User: The target is a bacterial HTH hxlR-type domain-containing protein.

Target sequence: MVNEAADDSEICCPSRLVLDRIGDKWSVLIVLNLGDGPKRFSELRGVLHHVTPKVLTYTLRGMERDGLLTRTVFAEVPPRVEYELTPLGHSLRPVMEPITTWAEEHVDEVLSLRKAHDTRSADEFAG

Starting binder sequence: MTRLEELKAKARELYKQYKEAYKAGDQKGIEKVVDAVIDLAAETDEFDLDDMFGLMYAYYPNQ

A model of the two together, with the target as the first chain:
Amino acid sequence: MVNEAADDSEICCPSRLVLDRIGDKWSVLIVLNLGDGPKRFSELRGVLHHVTPKVLTYTLRGMERDGLLTRTVFAEVPPRVEYELTPLGHSLRPVMEPITTWAEEHVDEVLSLRKAHDTRSADEFAG
Amino acid sequence: MTRLEELKAKARELYKQYKEAYKAGDQKGIEKVVDAVIDLAAETDEFDLDDMFGLMYAYYPNQ
Repeated sequence: MVNEAADDSEICCPSRLVLDRIGDKWSVLIVLNLGDGPKRFSELRGVLHHVTPKVLTYTLRGMERDGLLTRTVFAEVPPRVEYELTPLGHSLRPVMEPITTWAEEHVDEVLSLRKAHDTRSADEFAG
Repeated sequence: MTRLEELKAKARELYKQYKEAYKAGDQKGIEKVVDAVIDLAAETDEFDLDDMFGLMYAYYPNQ
């Protein structure tokens, strides 16, 4: 009998996979910006400042794979593609909103404390 | 120009595939072509999905 239960390094805590998604800023921003309805790729790109088409594509595909949104292809000429939150994706919004609110409310304090830390380290180095 | 000409050639082929699926009412075929367009757009890291649809239509406006 072998005591070699499968190494759990790859499948350790399933909820961590979801937390990784929650911790991805582009995924958070996409959930929040789809809260009021479906959007086209270019509409998302327009509100997600500095996101590249490659990063947005991979993020949307990951979110689709995770069941947080769906892609709908309308058979038109040219085709129209929209992304929309699933019920699961919508359920994530009230979880993410307090996190972003906290970040917005405390960013100045965090930056101030970071500056103080960096200044103290520089003063100790200079002597 | 060679890079843009290569992109246009790939877009032209994808549009032919789209047109066949569209005329056949083949929704799965349409979605497969859209996936390929998404991949092509991502490779450029400059043109997005909607840009690629515009390029496909402008180059081959006939159905």

All structures and all effects on binding here are predictions, not measurements.

What happens when the binder takes E to W at position 46 and F to E at position 53?

Model: This mutant is predicted to bind worse. In the starting binder, loop residue E46 hydrogen-bonds through its backbone to the target's R45, while F53, in helix 3, rests against the target's P79 and V81. The mutant cannot be placed reliably on the target. A charge facing that nonpolar patch is a plausible cause, though the bulky tryptophan could also contribute.

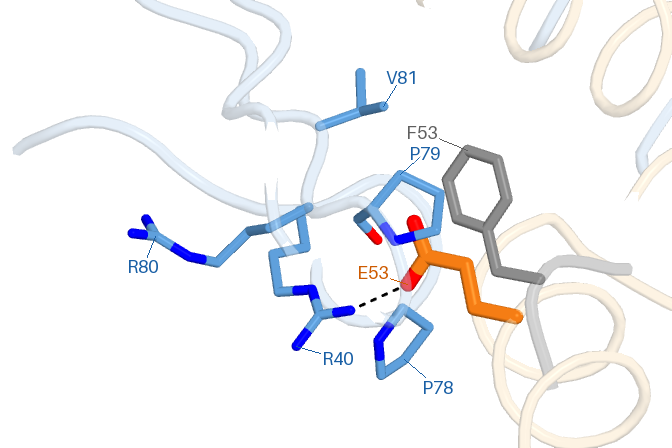
F to E at position 53, with the old side chain gray, the new one orange, and target residues including P79 and V81 blue. These views use one predicted model apiece and draw its polar contacts as dashes; the discussion ignores those that don't recur across predictions.

User: What about E to K at position 31 and Y to W at position 57?

Model: The pair ranks worse. The binder's E31 lies against target V73, and its Y57 against target V77 and P78, but neither replacement keeps a steady contact. The binder also loses the hydrogen bond from Q27 to target V73, and the contacts of D35 and I38 with target R61, suggesting a wider disturbance along helix 2.

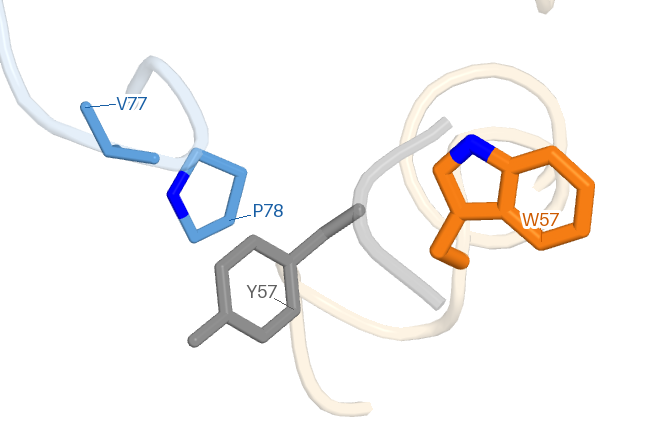
Y to W at position 57, beside target V77 and P78.

User: And Y to W at position 18 with E to Q at position 31?

Model: These changes are predicted to impair binding. Y18, in the binder's helix 1, hydrogen-bonds to the backbone of target E76 and sits against target P79. Tryptophan is larger and lacks the hydroxyl, so it may fit poorly. However, no dependable binding arrangement emerges, and its effect cannot be separated from the glutamine's.

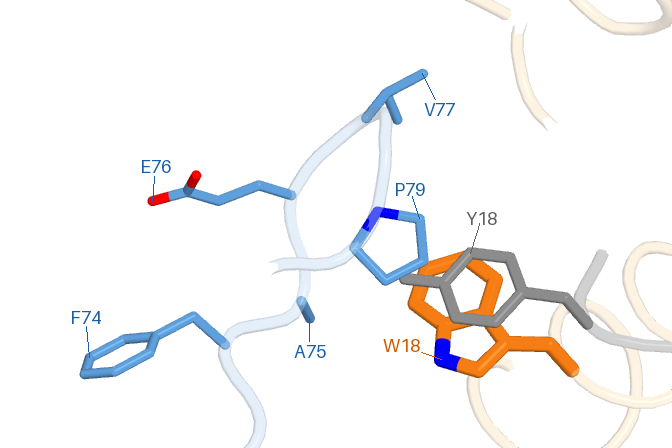
Y to W at position 18, near target E76 and P79.

User: How does Y to F at position 22 fare with D to E at position 48?

Model: It ranks worse, and the mutant's placement is uncertain. The binder's Y22 normally covers target A75 and V77, while its D48 nestles against target F41 and P53 and forms a salt bridge with R45. Removing a hydroxyl and lengthening an acid look conservative, but at least one seems poorly tolerated.

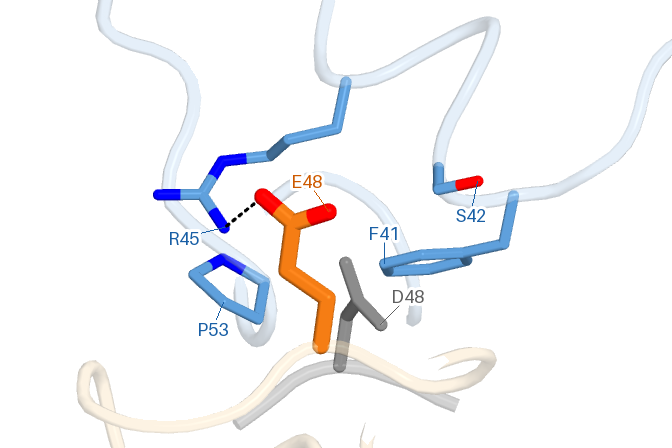
D to E at position 48, among target F41, S42, R45 and P53.

User: What comes of F to L at both positions 47 and 53?

Model: This mutant is predicted to bind better and becomes the parent sequence. Binder loop position 47 only grazes target P53 with either residue. L53 keeps the contact with target P79 but not V81, and the binder's D51 loses its salt bridge to target R45. Leucine may be easier to accommodate while staying nonpolar, but the contacts don't explain the gain or show which change supplies it.

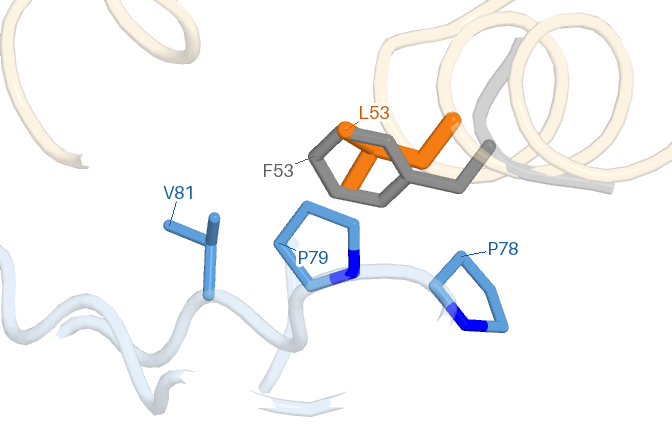
F to L at position 53, beside target P78, P79 and V81.

User: What does Y to N at position 18 do?

Model: It is predicted to impair binding. The short asparagine loses the hydrogen bond to target E76 and hardly reaches P79. The binder's Y22 picks up a bond to that E76 backbone and its V34 meets target V81, but these apparently cannot make up for the tyrosine.

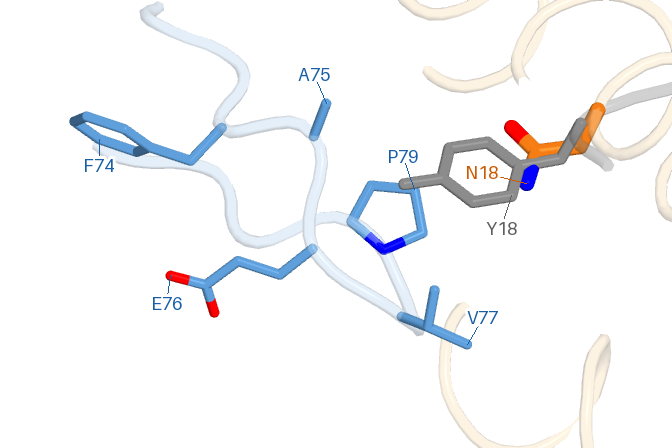
Y to N at position 18, near target E76 and P79.

User: How about G to A at position 29 and L to F at position 53?

Model: The mutant ranks worse than the parent sequence. Binder position 29 has no stable target contact either way, while the restored phenylalanine touches target P78 and V81 as well as P79. Broader contact is therefore no guarantee of improvement. The result fits a preference for leucine at 53, although the alanine could be responsible.

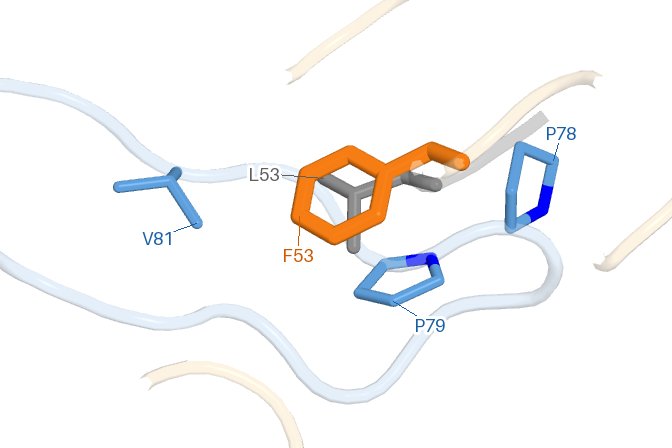
L to F at position 53, beside target P78, P79 and V81.

User: And I to F at position 30?

Model: It is predicted to bind worse. Both side chains reach from helix 2 to target A75, so the ring adds bulk without finding another partner and may crowd the site. Farther away, the binder's D48 trades contact with target P53 for S42.

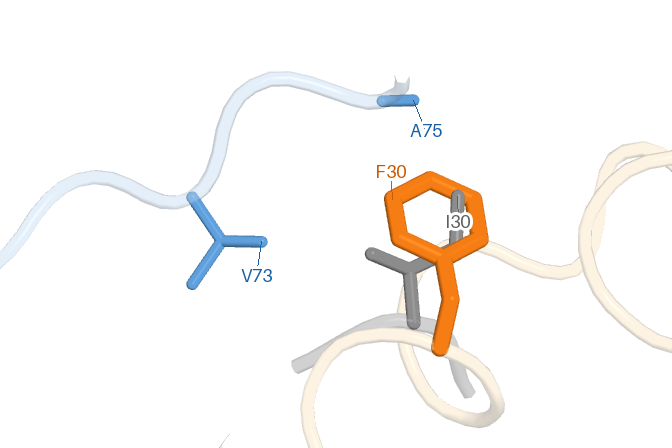
I to F at position 30, next to target V73 and A75.

User: What follows from D to S at both positions 35 and 45?

Model: Together they are predicted to impair binding. The binder's D35, in helix 2, forms salt bridges with target R61 and R71, which a short, neutral serine only brushes. In the binder's loop, S45 gives up the contact with target T52 and merely skims R45 and P53. Lost charge pairing is a likely cause, though neither change is tested alone.

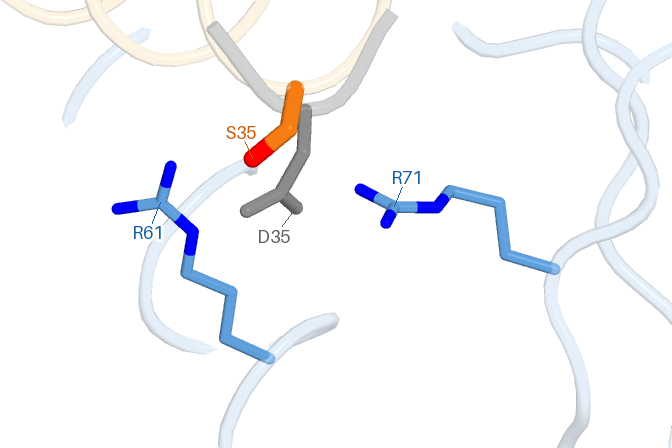
D to S at position 35, facing target R61 and R71.

User: What about I to V at position 30?

Model: Valine ranks better and joins the parent sequence. It still meets target A75, while the binder's D48 loses some close contact with target R45. Those contacts offer no clear reason, but with phenylalanine worse and valine better than isoleucine, the site seems to prefer a compact nonpolar side chain.

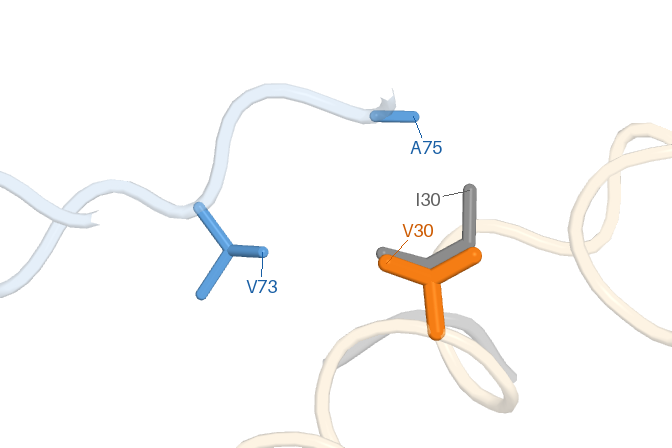
I to V at position 30, next to target V73 and A75.

User: How do A to G at position 42 and A to E at position 58 turn out?

Model: They are predicted to improve binding, and both enter the parent sequence. In helix 2, A42 leans on target T57, whereas G42 only grazes T57 and K54. E58, in helix 3, makes no lasting contact. The binder's D45 and D48 now settle against target K54 and R45, respectively. Glycine may let that nearby loop sit closer, but the added negative charge could also help.

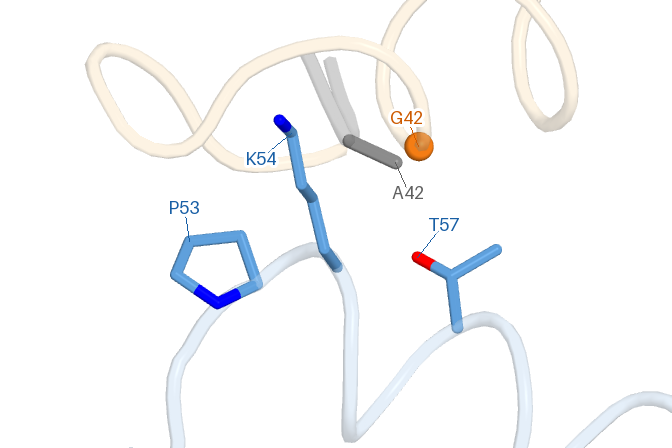
A to G at position 42, near target P53, K54 and T57.

User: What about Y to W at position 15 with E to Q at position 43?

Model: This mutant is predicted to bind far worse. The binder's Y15, in helix 1, has no steady target contact, but W15 reaches target P79. Binder position 43 just brushes target K54 before and after. The larger ring may intrude where the binder's Y18 and L53 already meet that proline, though this pair alone cannot establish that.

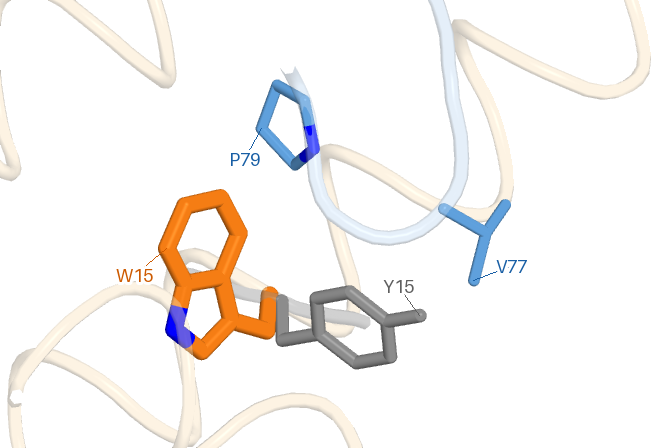
Y to W at position 15, beside target V77 and P79.

User: And M to P at position 1 with Y to W at position 15?

Model: It also ranks far worse. The binder's first residue does not engage the target in either form. W15 again presses on target P79, and the binder's D45 loses contact with target K54. Two large setbacks sharing the tryptophan make it the likely cause.

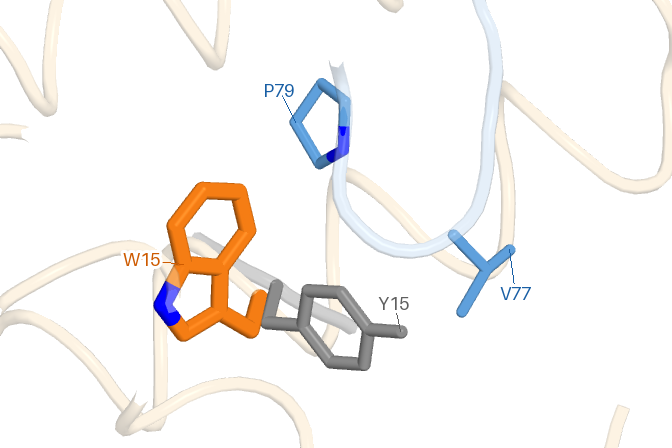
Y to W at position 15 in this mutant, with target V77 and P79.

User: What does A to K at position 36 do?

Model: It ranks about the same, so the parent sequence stays. Neither residue at this helix 2 position holds a target contact. The binder's Y57 gains one with target V77, without evident benefit.

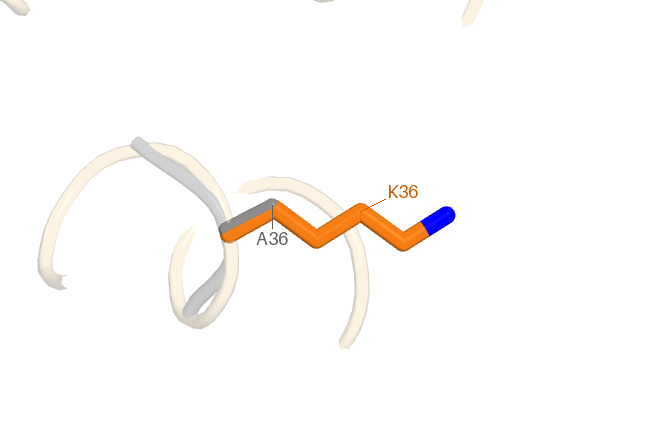
A to K at position 36, with no target residue close enough to draw.

User: And A to Q at position 9?

Model: Predicted binding is essentially unchanged, and the change is not kept. This helix 1 position lies outside the interface with either side chain, which probably explains the tolerance.

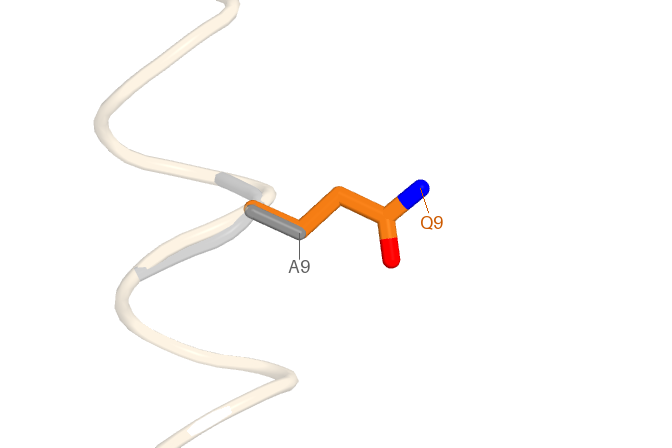
A to Q at position 9, with no target residue nearby.

User: How does Q to M at position 27 fare?

Model: Methionine is predicted to impair binding. Q27, in the binder's helix 2, hydrogen-bonds to the backbone of target V73. Methionine has no side-chain amide and lies against target A75 instead, apparently a poor exchange for that bond to the target's strand.

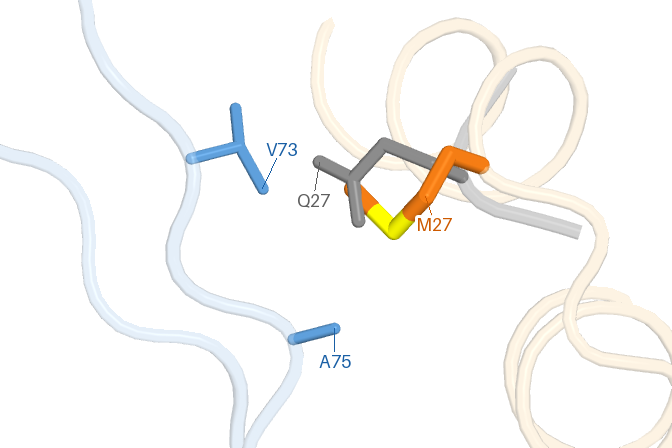
Q to M at position 27, near target V73 and A75.

User: What about E to Q at position 43 alone?

Model: It ranks level with the parent sequence and is not adopted. Either residue only skims target K54, and the binder's Y57 adds a contact with target V77. The charge at 43 seems dispensable, which points to W15 as the source of the large loss when the two are paired.

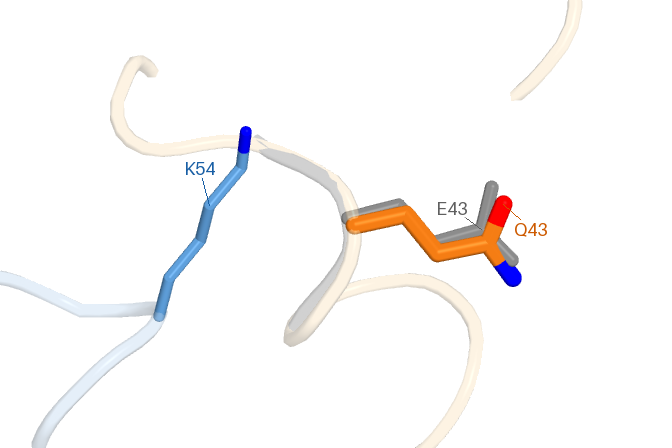
E to Q at position 43, beside target K54.

User: What happens with E to K at position 6 and D to E at position 51?

Model: The mutant is predicted to bind about as well, and neither change carries forward. Neither binder position, in helices 1 and 3 respectively, has a persistent target contact before or after. The longer acid at 51 does not recover the starting binder's salt bridge to target R45.

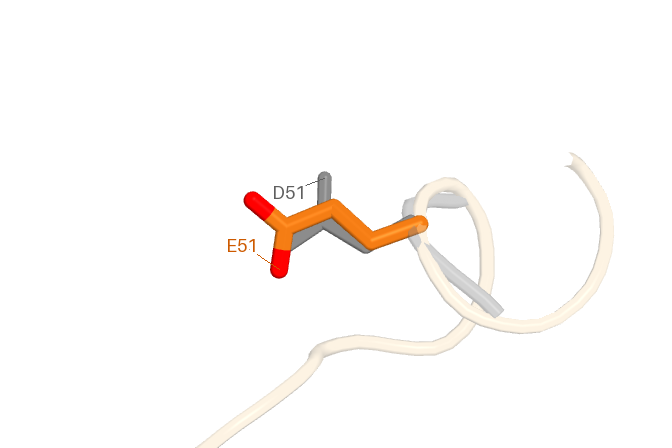
D to E at position 51, with no target residue within drawing range.

User: And L to I at position 7 with E to Q at position 43?

Model: The ranking hardly moves, so the parent sequence stands. Binder position 7 stays out of the interface, and Q43 grazes target K54 as the glutamate does. The binder's Y57 again picks up target V77 to no clear effect.

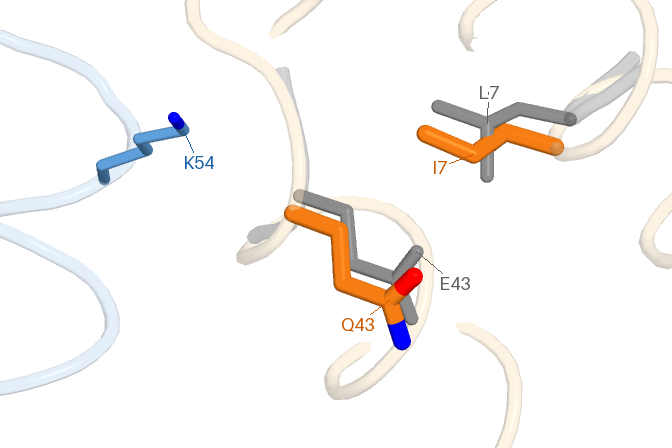
E to Q at position 43 and L to I at position 7, with target K54.

User: Which design is best overall, and what does this target want from a binder?

Model: The best design combines I to V at position 30, A to G at position 42, F to L at positions 47 and 53, and A to E at position 58. It ranks far better than the start, and its interface is predicted with confidence.

Its sequence: MTRLEELKAKARELYKQYKEAYKAGDQKGVEKVVDAVIDLAGETDELDLDDMLGLMYEYYPNQ

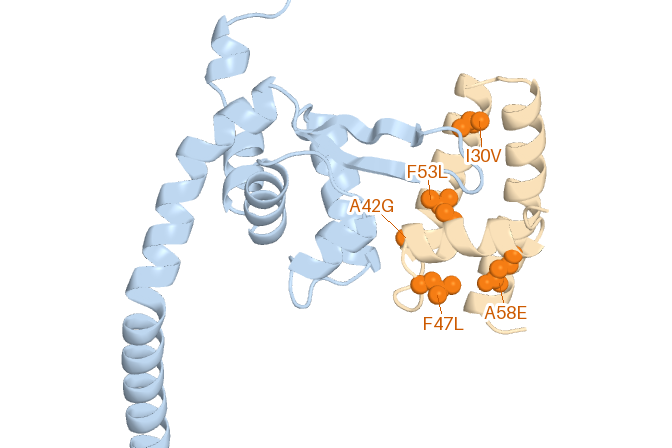
The whole final complex, with the target pale blue, the binder pale orange, and side chains that differ from the start as orange spheres.

The predictions favor a closely fitted, largely nonpolar surface against the target's stretch from V73 to V81. The binder supplies tyrosines at 18, 22 and 57, valines at 30 and 34, and leucines at 49 and 53. Its Y18 and Q27 add hydrogen bonds to the target's backbone, and both appear worth preserving.

Opposite the target's arginines, the predictions favor acidic side chains. The binder's D35 pairs with target R61 and R71, its D39 with R61, its D48 with R45, and its D50 with R40. The binder's D45 and D50 also hydrogen-bond to the target's K54 backbone and S42, respectively. Glycine at 42 with glutamate at 58 is favored only as a pair, as are the leucines at 47 and 53.

The predictions argue against tryptophan at 15, phenylalanine at 30, asparagine at 18, methionine at 27, and replacing the aspartates at 35 and 45 together with serine. Overall, they favor keeping the backbone hydrogen bonds and main charge pairs, while avoiding extra bulk near the target's A75 and P79.